# A nanobody against a roadblock/LC7 domain protein

A lone tryptophan, set in a helix near the end of the chain, marked the binding site on a roadblock/LC7 domain-containing protein from Acidiferrobacter sp. All structures and binding changes described here were computed, not measured.

The target sequence, possibly one domain of the protein: MNARAIAPDVIAAFDEEIRKLHARVAGVIGCVLATTDGRRVSAVVDNEADPQRVSAMVGSIVALGETIGREVMIGRTQFVAVSAVDGMILLQRVPAKRDLLVVGTLARRHTNLGILLHETGIAAEAAARILDDWLGRDLQPA

The starting nanobody, numbered sequentially along its chain: DVQLQESGGGLVQAGGSLRLSCAASGSIEDFVVLGWWRQAPGKEREFVARIRDDGSIKLADSVKGRFTISIDSAENTLALQMNRLKPEDTAVYYCFAMDIWEYWGQGTQVTVSS

Co-folded model of the target and the binder:
């Protein structure tokens, strides 16, 4: 079977950034770091939602944004915001050298878009540095 | 999930050539690193060759001048052309790919007889 691995220190760094994001957002429901194809890298979800399903949906929303943007020639997705009656979701592209990751923050009402953009952006920048470091390593077989 | 399938291994006499191929269950151009490692009986797995998404290639010293790594975009495969094979090249050859995670194939046996 295929072996899939990522260095434990890299996973721990991603987890720490997601925990920090979660701690900074008032009314947070959850935070996820996912690949653009919807695979979970790190998540903290406070309700009964399945982190794997949330990550898959995050990936799908961003992918659809990329597809629509390509069709109408407006460039790459920067972020997607969903304003709902009782909350807000912000999905932000991780600004690494490779466009592989998305950070998502899900929060209840009383959180505004500006706060979510700021807090999610801090996490996205940190994730970008972690990802660029990881992908730049001279990897050895396990 | 990413799946890697090696092919092209076999038995060859010293001085001969083999071409290994590795197919991925997705676009091979989505990976940051593609490469080949090998493991001889009783030895640790060792690096053979890799190509990065920026096109940079690295080969182990023991295979420089004899092996060539390439990507065939039309076939969606990673290839390793192995020329002037020596008995020391006998090993199981593993395809390797990386995006965020590292992926390994099942391996293909290459045996070089004297």
């Amino acid at each position: 079977m295929n072996a899939r691995a990522i260095a434990p220190d890299v996973i721990a760094a991603f987890d720490e950034e997601i925990r920090k994001l979660h701690a900074r957002v008032a009314g947070v429901i959850g935070c996820v770091l996912a690949t653009t194809d919807g695979r979970r890298v790190s998540a903290v979800v406070d309700n009964e939602a399945d982190p794997q399903r949330v990550s898959a949906m995050v990936g799908s929303i961003v992918a659809l944004g990329e597809t629509i943007g390509r069709e109408v020639m407006i460039g790459r997705t920067q972020f997607v915001a969903v304003s709902a009656v009782d909350g807000m979701i912000l999905l932000q592209r991780v600004p690494a050298k490779r466009d592989l990751l998305v950070v998502g923050t899900l929060a209840r009402r009383h959180t505004n878009l500006g706060i979510l953009l700021h807090e999610t952006g801090i996490a996205a920048e940190a994730a970008a540095r972690i990802l660029d470091d990881w992908l730049g390593r001279d990897l050895q077989p396990a | 999930d990413v799946q890697l399938q090696e092919s092209g291994g076999g038995l060859v006499q010293a001085g001969g050539s083999l071409r290994l191929s590795c197919a991925a269950s997705g676009s091979i151009e989505d990976f940051v690193v593609l490469g080949w490692w090998r493991q001889a009986p009783g030895k640790e797995r060792e690096f053979v060759a890799r190509i990065r998404d920026d096109g940079s290639i690295k080969l182990a010293d023991s295979v420089k001048g004899r092996f060539t790594i390439s990507i065939d975009s039309a076939e969606n495969t990673l290839a390793l052309q192995m020329n002037r094979l020596k008995p020391e090249d006998t090993a199981v050859y593993y395809c390797f790919a990386m995006d965020i995670w590292e992926y390994w194939g099942q391996g293909t046996q290459v045996t070089v007889s004297s």

The tryptophan, target W134, met the binder's CDR3, which also reached the target's N-terminal segment and loop residue R39. CDR1 faced target R98, while CDR2 and the framework met the tail beyond W134. Each variant was made from the best design so far, called the parent, and compared with it.

## The footprint of CDR1 and CDR3

The first variant carried F31→D/I100→W. Binder F31 had only grazed target R98, whereas I100 had nestled among target L100, L101 and L131 and made a backbone hydrogen bond to W134. The pair was predicted to disfavor complex formation, and the starting design remained the parent. No reliable bound arrangement emerged. Tryptophan may have been too large for the leucine cluster, but its effect could not be separated from that of the aspartate.

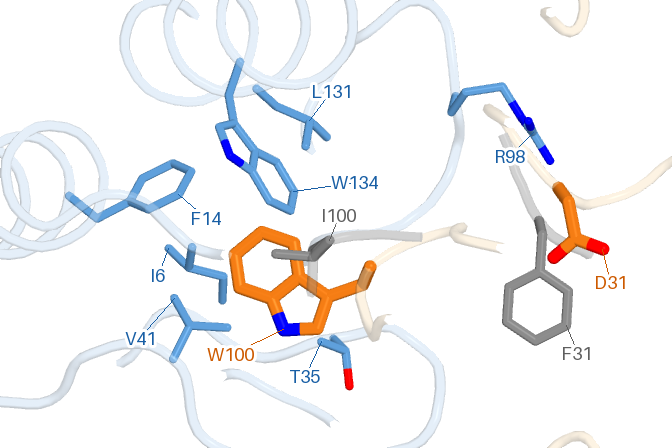
I100→W and F31→D, with old side chains in gray, new ones in orange, and target residues including R98, L131 and W134 in blue. Each close-up shows one of several predicted models, with close polar atoms joined by dashes; the text counts only contacts that most of the models share.

In V33→M/Y103→W, the binder's valine had lacked a steady partner and its tyrosine had rested against target R4. Once both edits were in the sequence, predicted affinity was higher, and this variant became the parent. W103 lay against target R4 and R39, and M33 brushed target R137 and D138. Binder R50 gained a salt bridge to D138, while D53 lost its packing against target R98. A broad indole ring suits the flat, charged ends of arginines, although either edit could have supplied the gain.

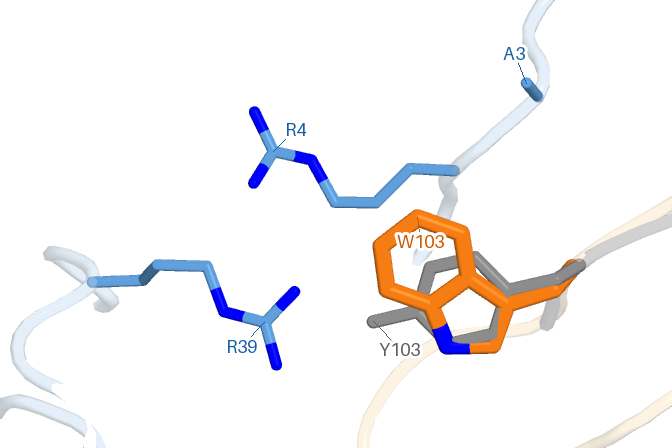
Y103→W with target A3, R4 and R39.

D99→N/W101→Y altered an aspartate that had formed a salt bridge with target R39 and a tryptophan that had covered target R4, A5 and I6. Computed binding strength seemed level with that of the parent, which was kept. N99 made only glancing contacts with target L100, W134 and L135, Y101 retained R4 and I6, and binder F31 gained a backbone hydrogen bond to target R98. The salt bridge and the larger ring appeared dispensable, unless opposing effects had cancelled.

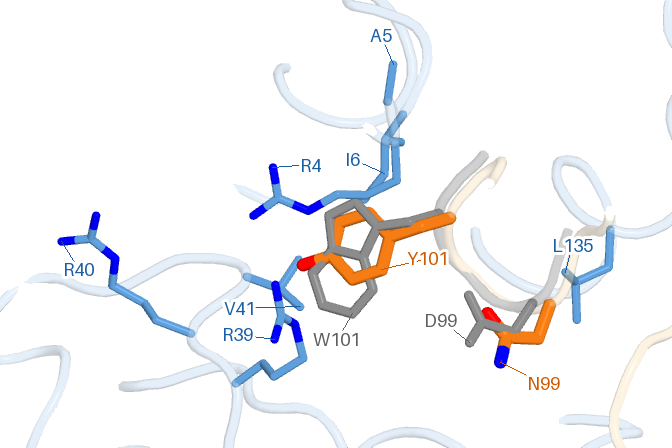
W101→Y and D99→N with target R4, A5, I6 and R39.

M98→Y replaced a binder methionine that had lain along target W134 and L135. When it was introduced into the parent, modelled binding was greatly weakened, and the edit was dropped. The complex was too uncertain for contacts to be assigned. A rigid ring probably could not fit where a flexible chain had followed the surface of the helix.

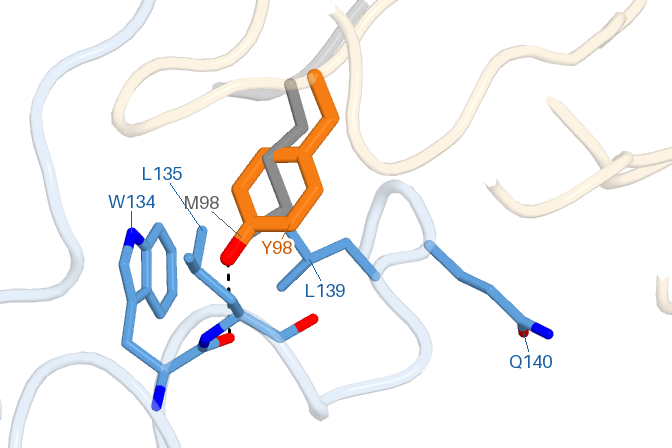
M98→Y with target W134, L135, L139 and Q140.

F31→Y added a hydroxyl to the CDR1 ring that had skimmed target R98. Under this edit, predicted affinity held steady, and the parent stood. Tyrosine touched R98 just as lightly, which suggested that the position lay at the margin of the interface.

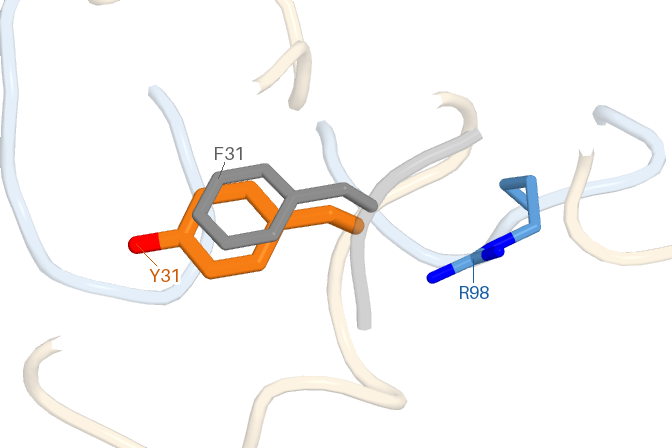
F31→Y with target R98.

## CDR3 between the leucine cluster and the helix end

The binder was next changed by I100→V/W101→F. In the parent, I100 had contacted target I6, L101 and L131, and W101 had contacted target R4, A5 and I6. What followed was a predicted enhancement of binding, and both edits were carried forward. V100 sat against target T35, L100, L101 and L131 and preserved the backbone hydrogen bond to W134, while F101 met target R4, I6, R39 and V41. Trimming these neighbors may have let the loop settle more comfortably, though this comparison could not divide the credit.

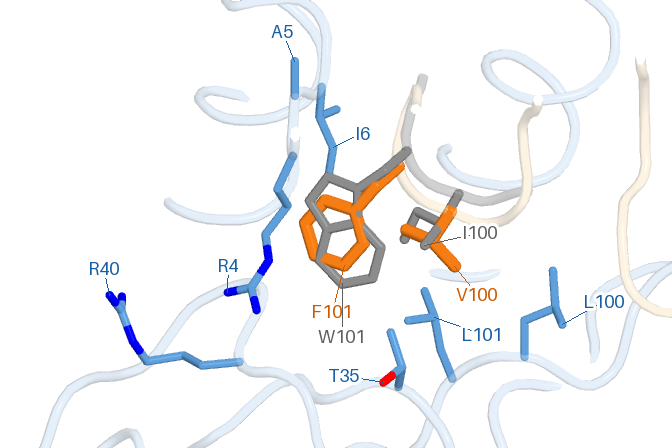
I100→V and W101→F with target R4, I6, T35, L100 and L101.

D99→E lengthened a binder aspartate that, in this parent, had made only faint contact with target L100 and L135. The edit was predicted to leave complex formation unaffected and was not retained. E99 reached target R39 in a salt bridge, and binder Q3 and W104 gained hydrogen bonds to target N2 and A3, respectively, but V100 lost target L131. The changes may have offset each other, or the ion pair may have been worth little in competition with water.

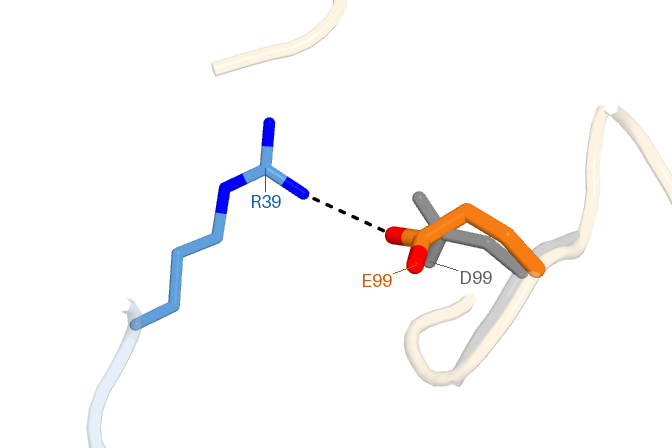
D99→E with target R39.

M98→K put a charged tip on the binder side chain that had rested on target W134 and L135. With lysine in the sequence, computed affinity was higher, and the variant became the parent. K98 preserved both contacts and added hydrogen bonds to the backbone of target W134 and R137. Carbonyls at the end of a helix often lack partners, and lysine can donate to them while its hydrocarbon stem stands in for methionine. This probably outweighed the contacts lost between binder F47 and target L139 and between binder V100 and target L131.

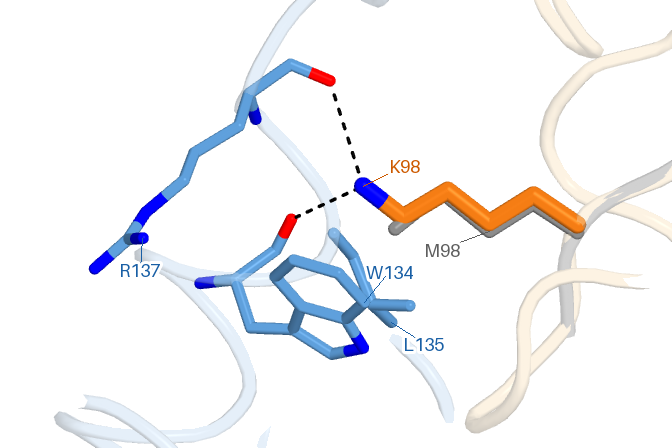
M98→K with target W134, L135 and R137.

K98→M/V100→I restored two earlier binder residues. The lysine had bonded to the helix end, and the valine had touched target T35, L100 and L101. Predicted binding strength seemed far lower than for the parent, which was retained. M98 still lay on W134 and L135 but made no hydrogen bonds, and I100 contacted target I6, L101 and L131. Binder W37 and F96 lost target L139, and W103 lost target R39. Because the drop exceeded the earlier gain from lysine alone, the bulkier isoleucine probably contributed, perhaps by shifting the loop.

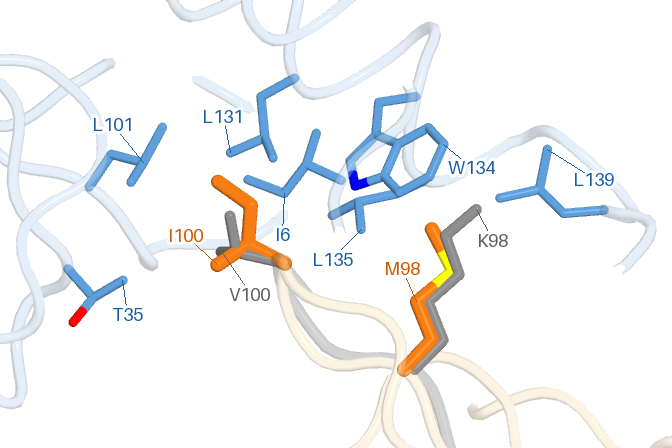
V100→I and K98→M with target I6, L101, L131, W134 and L135.

## The arginine-flanked patch at the target's N terminus

F101→S removed a binder ring that had lain against target R4, I6 and R39. When serine was introduced, modelled binding was weakened, and the parent kept its phenylalanine. S101 formed a hydrogen bond with R39, and binder Q106 formed one with the backbone of target M1. These polar links apparently could not replace a ring that covered both the isoleucine and the flanking arginines.

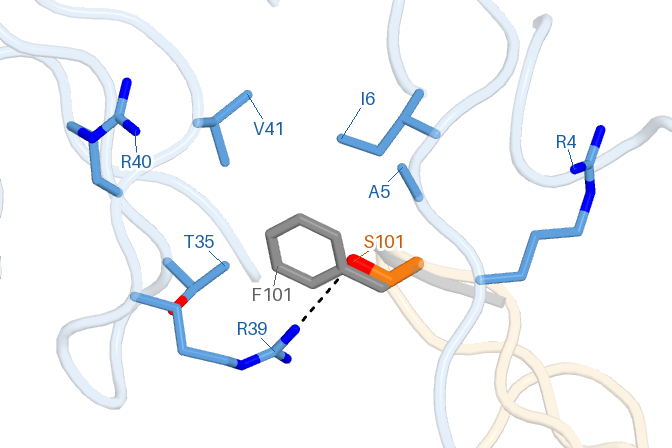
F101→S with target R4, I6, R39 and V41.

F96→L/F101→R changed the same ring together with a second binder phenylalanine, which had leaned on target L139. Under these edits, predicted affinity fell sharply, and neither was kept. L96 had no stable partner. R101 still touched target I6 and hydrogen-bonded to the backbone of target R40, but its positive charge lay close to target R39. Both charge repulsion and lost contact with the tail were plausible causes.

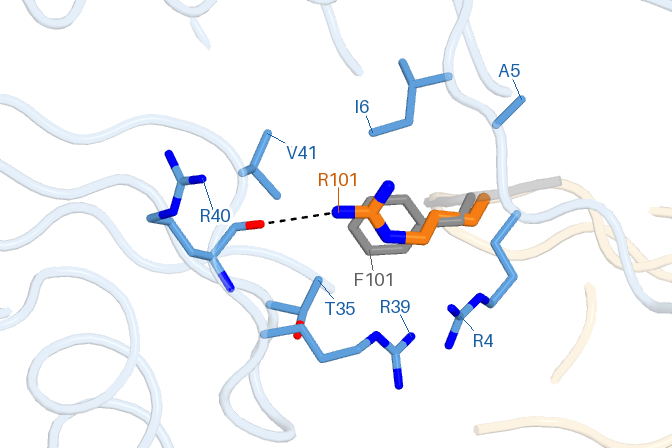
F101→R with target R4, I6, R39 and R40.

The binder was then changed by R52→Y/F101→V. In CDR2, R52 had hydrogen-bonded to the backbone of target L135 and touched G136, while F101 had spanned target R4, I6 and R39. A severe impairment of computed binding followed, and the parent stood. No dependable placement of the binder was found, so contacts could not explain the loss or assign it to either edit.

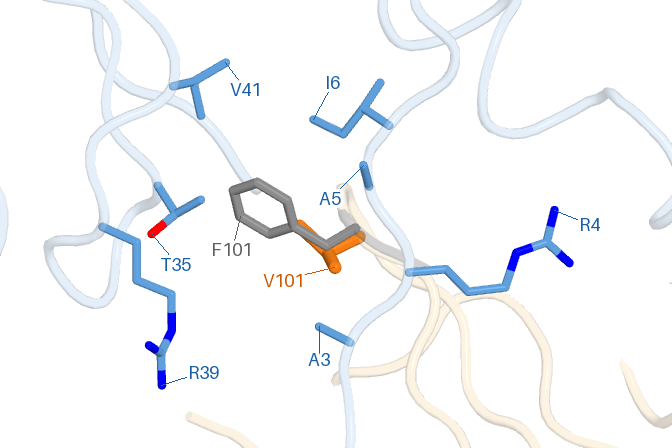
F101→V with target R4, I6, R39 and V41.

## Target W134 and the C-terminal tail

E102→V replaced a binder glutamate whose side chain had lain on target W134 and whose backbone had hydrogen-bonded to that of target A5. The edit was predicted to favor complex formation and passed into the parent. V102 preserved both interactions and added target L139, although binder D99 lost a salt bridge to target R39. A compact nonpolar group probably suited the tryptophan and leucine better than a carboxylate, which is costly to remove from water.

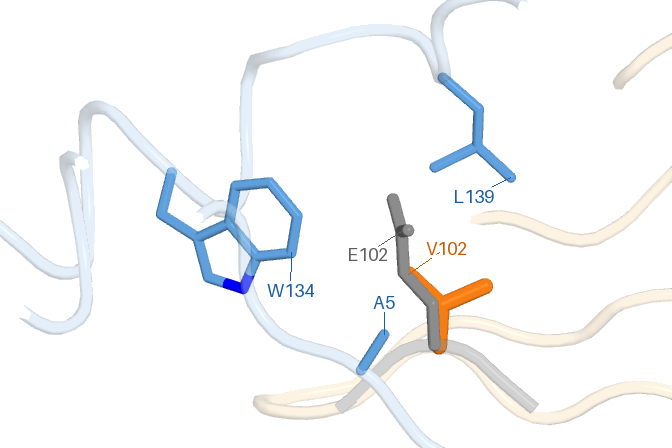
E102→V with target A5, W134 and L139.

In F31→M/K98→H, the binder's phenylalanine had just reached target R98, and its lysine had rested on target W134 and L135 while bonding to the backbone of W134 and R137. Once both edits were present, expected affinity was lower, and they were discarded. M31 remained marginal. H98 touched target W134 and L139 without the hydrogen bonds, and binder M33 lost target D138. The shorter, stiffer histidine was the likelier cause, though it was not tested alone.

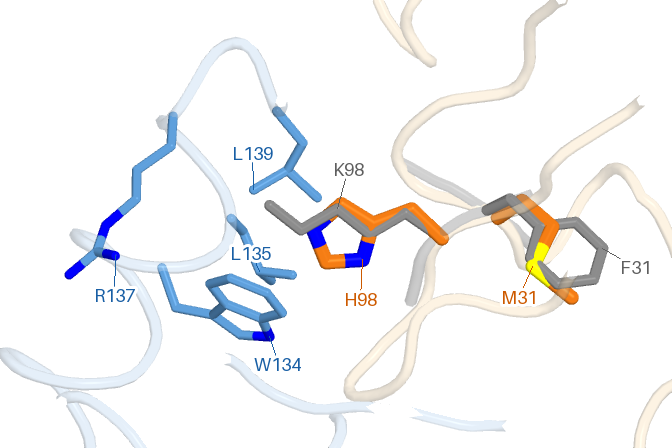
K98→H and F31→M with target W134, L135, R137 and L139.

R52→G removed a binder side chain that had bonded to the backbone of target L135, touched G136 and, in this parent, formed a salt bridge with D138. Modelled binding strength seemed lower than for the parent, so arginine stayed. Glycine made no lasting contact, and binder M33 lost target L139. The arginine probably helped hold the tail in place, although glycine may also have loosened CDR2.

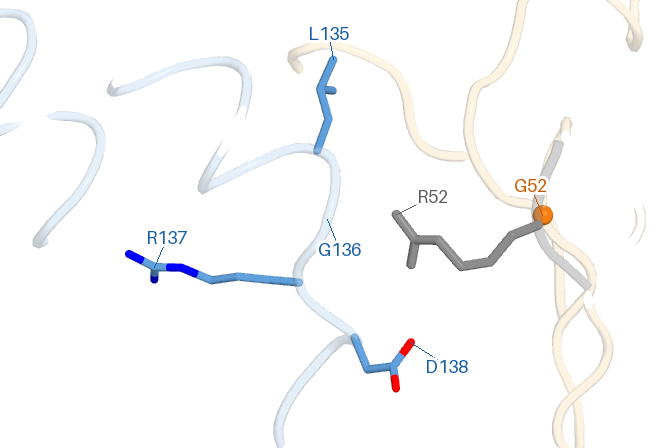
R52→G with target L135, G136, R137 and D138.

M33→Q/K98→M exchanged a binder methionine that had contacted target D138 and L139, along with the lysine bonded to the backbone of target W134 and R137. When the pair was introduced, predicted binding was essentially unchanged, and the parent was kept. M98 lay on W134 and L135 without hydrogen bonds, but Q33 now bonded to the R137 backbone. Binder D99 regained its salt bridge to target R39, and V100 and F101 picked up target L131 and V41, respectively. Since methionine alone had been less favorable than lysine at position 98, glutamine may have compensated by supplying a donor from CDR1.

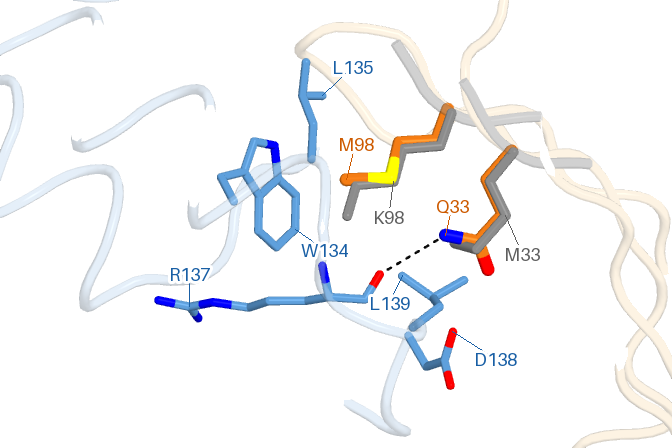
K98→M and M33→Q with target W134, L135, R137, D138 and L139.

## The whole interface

The best design was the parent established by E102→V. It carried V33→M/M98→K/I100→V/W101→F/E102→V/Y103→W and was predicted to bind far better than the starting nanobody, with a confidently modelled interface.

Its sequence: DVQLQESGGGLVQAGGSLRLSCAASGSIEDFVMLGWWRQAPGKEREFVARIRDDGSIKLADSVKGRFTISIDSAENTLALQMNRLKPEDTAVYYCFAKDVFVWWGQGTQVTVSS

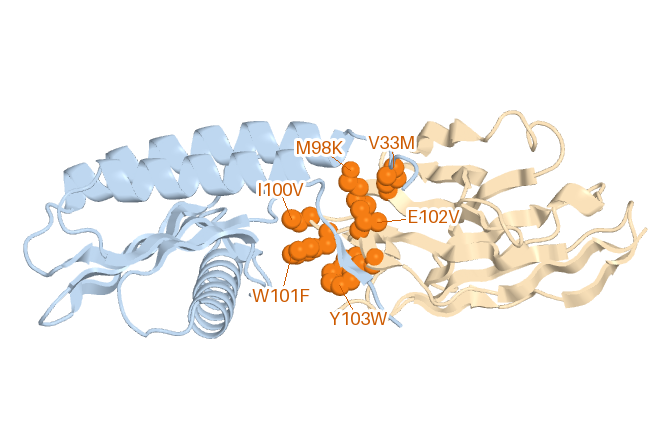
The whole final complex, with the target in pale blue, the binder in pale orange and side chains that differ from the start as orange spheres.

The predictions favored an interface carried by CDR3. At binder position 98 they preferred a slender, flexible donor, lysine, able to lie along target W134 and reach the backbone at the helix end. They favored compact nonpolar valines at 100, against the target's leucine cluster, and at 102, beside target W134 and L139. An aromatic ring suited 101, between target R4, I6 and R39. Tryptophan at 103 and methionine at 33 were supported only as a pair. Along the target's tail, binder R52 was worth preserving, with R50 and K58 also pairing with target D138 and F96 covering target L139.

The predictions disfavored tyrosine at binder position 98, serine at 101 and glycine at 52. Paired edits also cast doubt on histidine at 98, extra bulk at 100, arginine or valine at 101 and loss of the ring at 96. A hydroxyl on the ring at 31 or a salt bridge from 99 brought no expected gain in affinity.